The target is the bacterial anaerobic ribonucleoside-triphosphate reductase-activating protein.

Target sequence: MNYCGIKKTDIANGLGVRVSLFVSGCRNHCPGCFQPETWDFDFGEPFTRDTEKEIMKALRPFWIQGLSILGGEPMEPENQKALLPFLKRVRRELPDKDVWLYTGYRLEDIAESPLLHYVDVLVDGPFVEAEKDAGLPFRGSRNQRIIQL

Starting minibinder sequence: DENLHQIIKVLAKLLKKASKRFPNSGFDELKKDLEQAKSLEELIKAIEKYADKYKGSGTYEEVLEFMLEFVKSQ

Computed backbone of the complex, before any changes:
Amino acid sequence: MNYCGIKKTDIANGLGVRVSLFVSGCRNHCPGCFQPETWDFDFGEPFTRDTEKEIMKALRPFWIQGLSILGGEPMEPENQKALLPFLKRVRRELPDKDVWLYTGYRLEDIAESPLLHYVDVLVDGPFVEAEKDAGLPFRGSRNQRIIQL
Amino acid sequence: DENLHQIIKVLAKLLKKASKRFPNSGFDELKKDLEQAKSLEELIKAIEKYADKYKGSGTYEEVLEFMLEFVKSQ
């Protein structure tokens, strides 16, 4: 898996001050996508154990609320495979941190994924330009849902 | 400055989290000083004042130093 960004003090992609991981790779290709360069699975940098250690260190202070996972599509099979051991580690070592995950898929279509056992809040649904609303908290379009898991 | 307002929003959220953990720590006074700041230099001076006042306080000092490093990196 590759990633294209890490924000260590993000307030835009979930409650509180968060560490946000932007993964690369997406097959959704939504019309009007804000970040079409993230469709490429080779975009950005390799996600390694050193990357995991960097994120865990950034999450450790008590004033950081949690981890957000977004970017391309975290639920792509390749990305799920890399993210699963990482999210198990986050839950085991930092049990007080919440995990938010953003996906263009619907929960109904991904409900059997083992990755969801390690996610506290799912923001699901594709970006739909006709339903765009800049005033929505943590969403780009009105069709998207914030789901407490 | 939009960048300044965004930085102040991050600091306010950090203080909110810190004030829940340390309810009698003087964070309300710091919050007022940060909200009145007109520049990054004023933010740095405000945080340094409280960092000096609470030097040796352990976790309280750590929060203030994190805030200071964040502003200086902008």

Every structure and binding effect described here is predicted by computation, and none is measured.

Problem: How does L14I/S19L, in the binder's first helix, compare with the starting sequence?

Solution: It scores above it and becomes the parent sequence. Binder Leu14 lies against target Val17 and Trp63, whereas Ile14 keeps only Trp63, and binder Lys17 loses target Phe62. Neither serine nor leucine at position 19 makes a lasting target contact. The contacts do not explain the gain, and either change could be responsible.

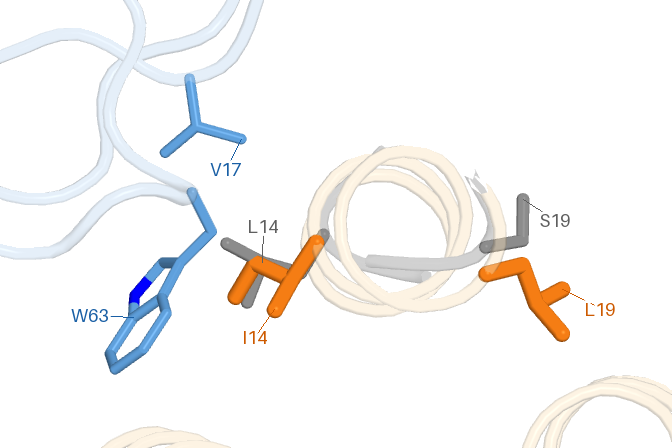
L14I/S19L near target Val17 and Trp63, with old side chains gray, new ones orange and target residues blue. Throughout, dashed lines are the polar contacts of just the one model drawn; the discussion ignores those that don't recur across predictions.

Problem: What follows from K13M/R21K in the first helix, combined with F66D in the fourth?

Solution: This design scores far below the parent sequence. Binder Met13 keeps the lysine's contacts with target Ile11, Gly16 and Val17, and binder Lys21 still meets target Phe62. Binder Phe66 spans target Thr9 and Trp63, while Asp66 loses Thr9 and adds a hydrogen bond to Trp63. Placing a charge where an aromatic ring sat is the likeliest cost.

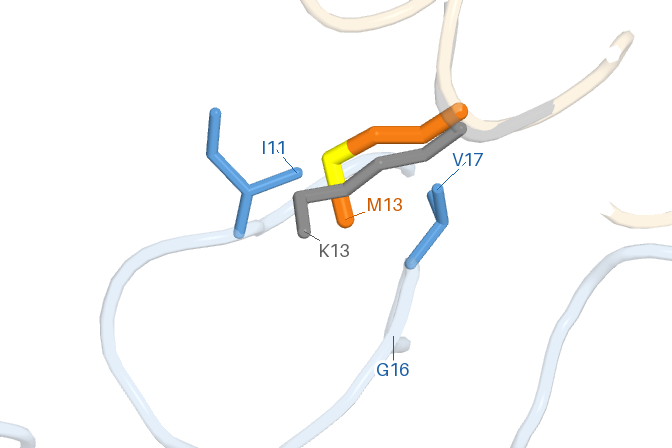
K13M beside target Ile11, Gly16 and Val17.

Problem: What does V10Y/I14L do to the first helix's fit?

Solution: The pair is predicted to be severely damaging. In the parent sequence, binder Val10 rests on target Ile11 and binder Ile14 on target Trp63, but this design cannot be placed reliably. Since the starting binder accommodates Leu14, suspicion falls on the bulky tyrosine.

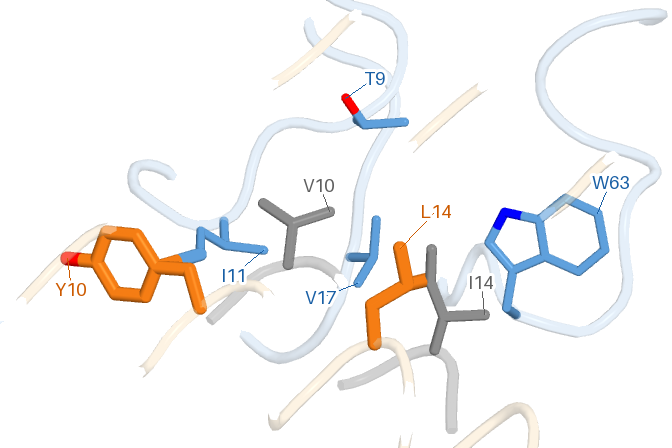
V10Y/I14L with target Thr9, Ile11, Val17 and Trp63.

Problem: How does the binder fare with I14Q/R21E, also in the first helix?

Solution: It falls far below the parent sequence, and its position on the target becomes uncertain. A polar amide replaces the hydrocarbon of binder Ile14 against target Trp63, and a shorter, acidic side chain replaces binder Arg21 against target Phe62. Either could be a poorer partner for an aromatic ring.

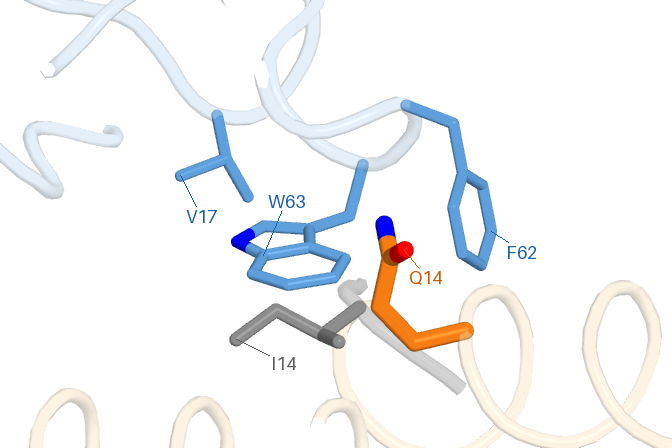
I14Q with target Val17, Phe62 and Trp63.

Problem: What is the effect of K13A in the first helix with E62T in the fourth?

Solution: The predicted effect is damaging. Binder Lys13 stretches across target Ile11, Gly16 and Val17, whereas alanine only grazes Val17. Binder position 62 just brushes target Trp63 as either glutamate or threonine. The loss probably comes from removing the lysine's long carbon chain, which can cover nonpolar surface despite its charged tip.

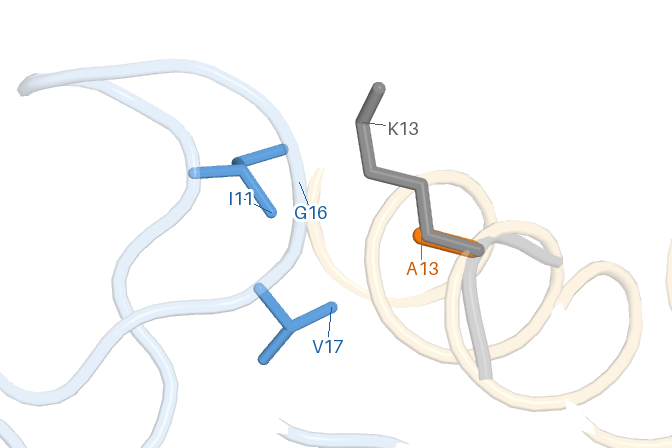
K13A beside target Ile11, Gly16 and Val17.

Problem: Where does V10A/A18S/F70M, spread over the first and fourth helices, place the design?

Solution: It scores far below the parent sequence, with no dependable binding geometry. The changes shrink binder Val10 at target Ile11, add a hydroxyl to binder Ala18 at the edge of target Phe62, and remove the ring of binder Phe70 from target Thr9. Lost nonpolar packing is plausible, but the changes cannot be judged separately.

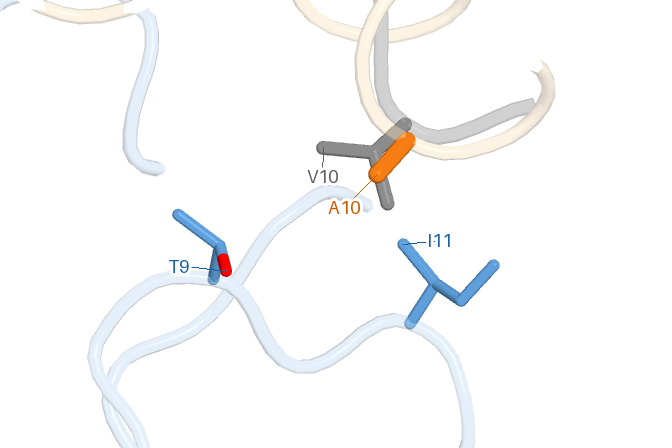
V10A near target Thr9 and Ile11.

Problem: What happens with V10L in the first helix and F22V in the loop after it?

Solution: The prediction is heavily damaging, and no trustworthy arrangement of the complex emerges. Leucine branches farther from the backbone than binder Val10 and may fit target Ile11 differently. Valine lacks the reach of binder Phe22, whose ring lies on target Phe62. Keeping both positions hydrophobic is evidently not enough in the model.

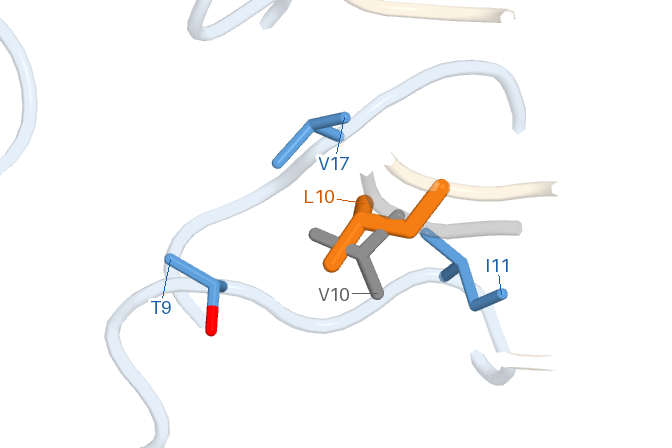
V10L with target Thr9, Ile11 and Val17.

Problem: How does F22T in that loop combine with E62Y in the fourth helix?

Solution: The combination scores far below the parent sequence. Binder Tyr62 settles against target Trp63, which the glutamate hardly reaches, but binder Thr22 loses the phenylalanine's contact with target Phe62. Both designs that shrink Phe22 do badly, suggesting that its ring matters, although each carries another change.

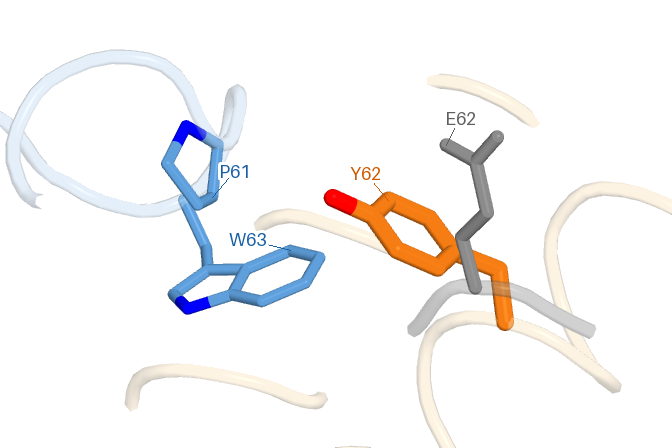
E62Y near target Pro61 and Trp63.

Problem: What comes of K13R/K17N/V63S, affecting the first and fourth helices?

Solution: The set is predicted to be very damaging, leaving the binder's placement unresolved. In the parent sequence, binder Lys13 covers target Ile11, Gly16 and Val17, binder Lys17 meets target Trp63, and binder Val63 touches target Phe62 and Trp63. Putting small polar asparagine and serine beside those rings may cost more than the conservative arginine swap.

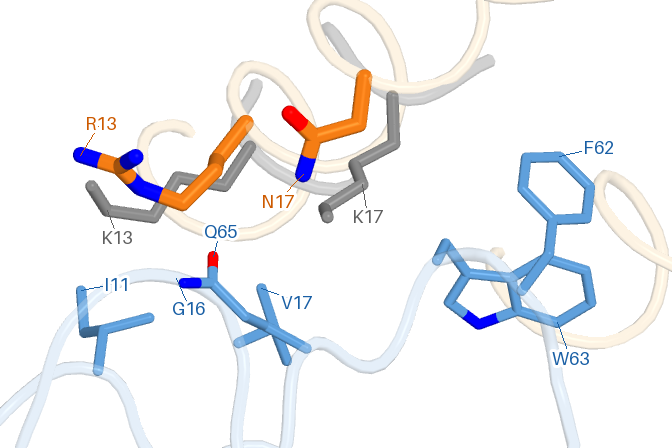
K13R/K17N laid onto the parent sequence's pose, with target Ile11, Gly16, Val17, Phe62, Trp63 and Gln65.

Problem: How does K9R/A18I/F70Y, in the same two helices, compare?

Solution: It is predicted to be tolerated, scoring about level, and the parent sequence stays. Binder Ile18 reaches target Phe62 and Trp63, where alanine only skims Phe62, but binder Val63 loses Phe62. Binder Arg9 has less contact with target Ile11 than the lysine has, while binder Gln6 moves in against it. Binder Tyr70 keeps target Thr9. Gains and losses may cancel.

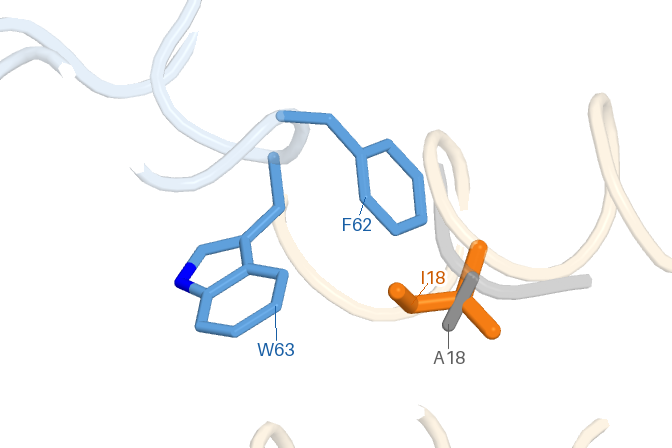
A18I beside target Phe62 and Trp63.

Problem: What results from K17A in the first helix and F70V in the fourth?

Solution: The pair is predicted to be advantageous and is carried forward. Binder Ala17 retains the lysine's contact with target Trp63, while binder Val70 largely gives up the phenylalanine's contact with target Thr9. Alanine favors helices and removes a flexible, charged chain beside the tryptophan, which may help. The ring at position 70 appears dispensable here.

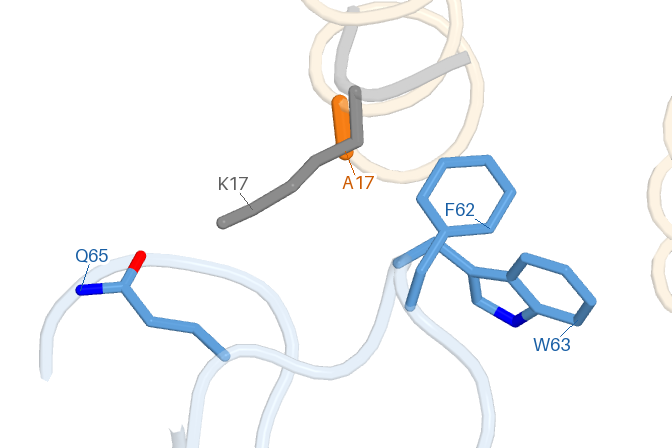
K17A with target Phe62, Trp63 and Gln65.

Problem: What does F66N/V70L do in the fourth helix?

Solution: It drops the design far below the new parent sequence. Binder Asn66 still touches target Trp63 but loses the phenylalanine's contact with target Thr9. Binder Leu70, like the valine, only brushes Thr9. Asparagine is neutral, so the trouble at position 66 probably goes beyond the charge of the earlier aspartate.

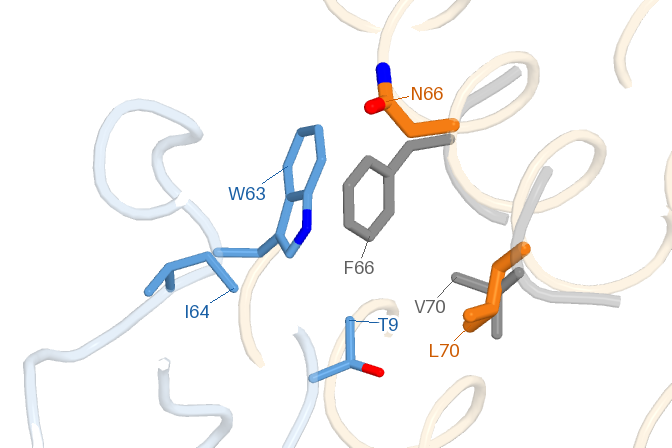
F66N/V70L near target Thr9, Trp63 and Ile64.

Problem: How does the design respond to A17V/F66Y, in the first and fourth helices?

Solution: It scores far below the parent sequence, which the contacts do not explain. Binder Val17 keeps target Trp63 and adds target Phe62, while binder Tyr66 meets target Thr9 and Trp63 as phenylalanine does. The added hydroxyl may be poorly accommodated, or valine, a weaker helix former than alanine, may be at fault.

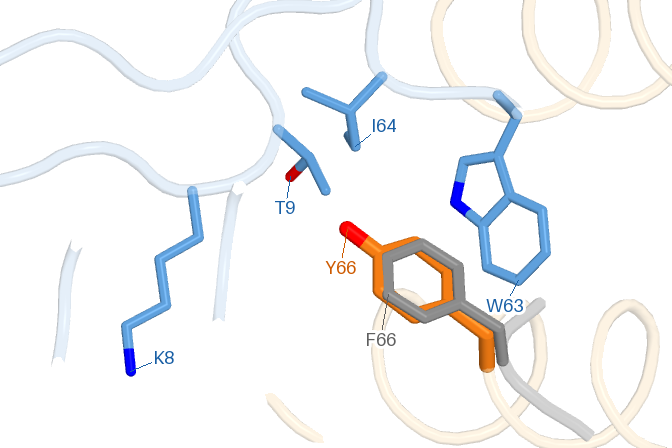
F66Y with target Lys8, Thr9, Trp63 and Ile64.

Problem: What is the result of Q6N/V10I, early in the first helix?

Solution: This design scores above the parent sequence and replaces it. Binder position 6 remains at the fringe of target Ile11, and binder Ile10 rests on Ile11 as valine does. Isoleucine keeps valine's branching next to the backbone and adds a carbon, so it may fill the site better. The designs with tyrosine, alanine or leucine here all lack that branching.

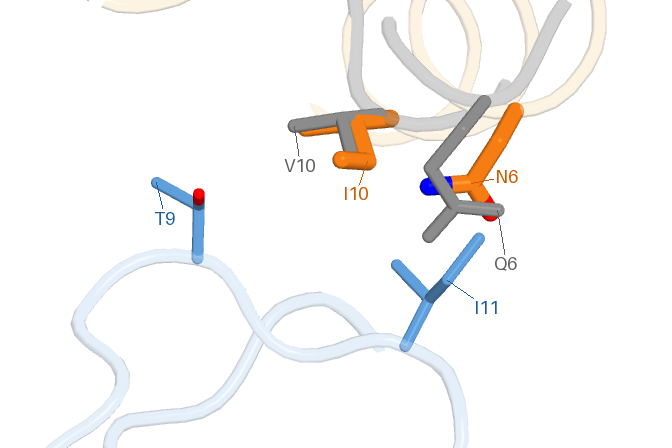
Q6N/V10I near target Thr9 and Ile11.

Problem: What follows from N6Q in the first helix with T59V in the fourth?

Solution: The pair is predicted to be tolerated, with no clear difference, so the parent sequence is kept. Binder Gln6 grazes target Ile11 as asparagine does, and binder Val59 meets target Phe62 like the similarly shaped threonine. The threonine's hydroxyl seems unimportant. Restoring Gln6 with little effect also hints that Ile10 supplies the preceding gain.

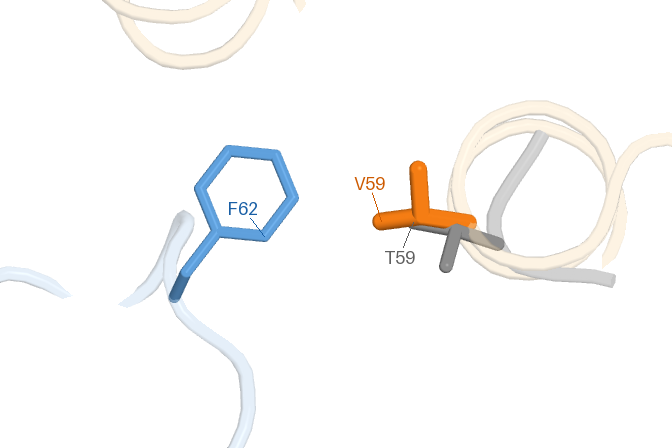
T59V beside target Phe62.

Problem: How does K13L/E65D/Q74N fare, with changes in the first helix, the fourth helix and the tail?

Solution: The set is predicted to be advantageous and gives the new parent sequence. Binder Lys13, by now touching target Ile11 and Val17, gives way to a leucine that also covers Gly16, and binder Ile10 gains target Val17. Binder positions 65 and 74 have no persistent target contact before or after. A substantial, uncharged side chain on this nonpolar patch is the likeliest benefit, though the change is not tested alone.

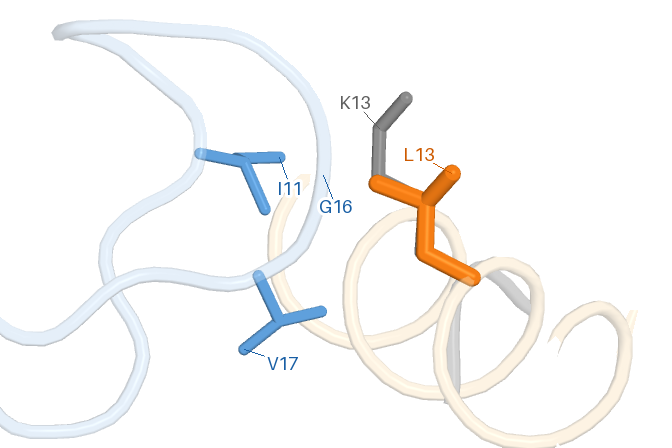
K13L beside target Ile11, Gly16 and Val17.

Problem: What does L13M/F66D do, in the first and fourth helices?

Solution: The design scores far below the parent sequence. Binder Met13 preserves the leucine's contacts, while binder Asp66 again hydrogen-bonds to target Trp63 and loses target Thr9. Elsewhere, binder Ile10 loses target Val17, binder Thr59 loses target Phe62, and binder Val63 loses target Trp63. Removing Phe66 seems to loosen the wider interface, although Met13 accompanies Asp66 in both designs and may contribute.

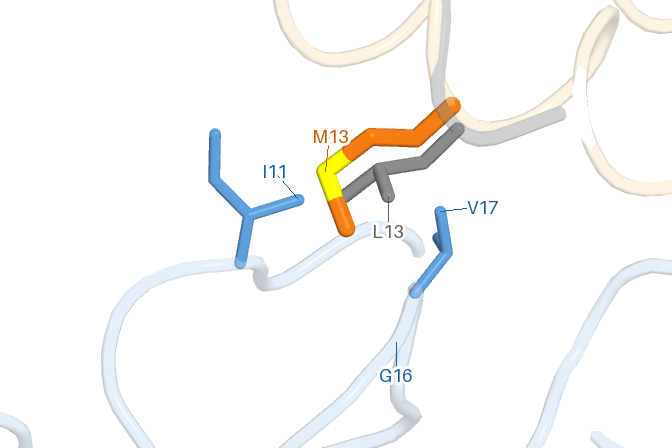
L13M beside target Ile11, Gly16 and Val17.

The best design combines L14I/S19L, K17A/F70V, Q6N/V10I and K13L/E65D/Q74N. It scores far above the starting sequence, and its interface is predicted with confidence.

Final sequence: DENLHNIIKILALILKAALKRFPNSGFDELKKDLEQAKSLEELIKAIEKYADKYKGSGTYEEVLDFMLEVVKSN

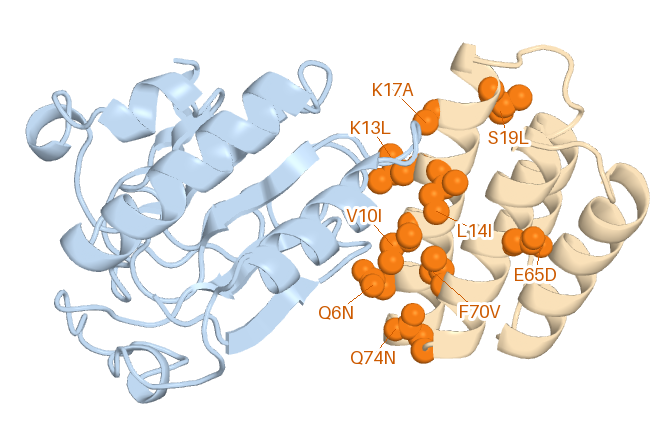
The final complex, with the target pale blue, the binder pale orange and side chains that differ from the start as orange spheres.

The predictions favor nonpolar cover for two loop patches on this target. At target Ile11, Gly16 and Val17, they favor a branched isoleucine at binder position 10 and leucine at 13, with binder Lys9 alongside. Around target Phe62 and Trp63, they favor binder Ile14, a small Ala17, the ring of Phe22 and a nonpolar Val63, supported by Ala18, Arg21 and threonine or valine at 59. Binder Phe66 links the patches through target Thr9 and Trp63, and every design replacing it scores far lower, even with tyrosine.

Because the changes come in groups, these preferences are inferences. They argue against shrinking binder positions 13 or 22, departing from valine's branching at 10, and introducing polar side chains at 14, 63 or 66. An added hydrogen bond or aromatic contact does not rescue the designs that give up those features.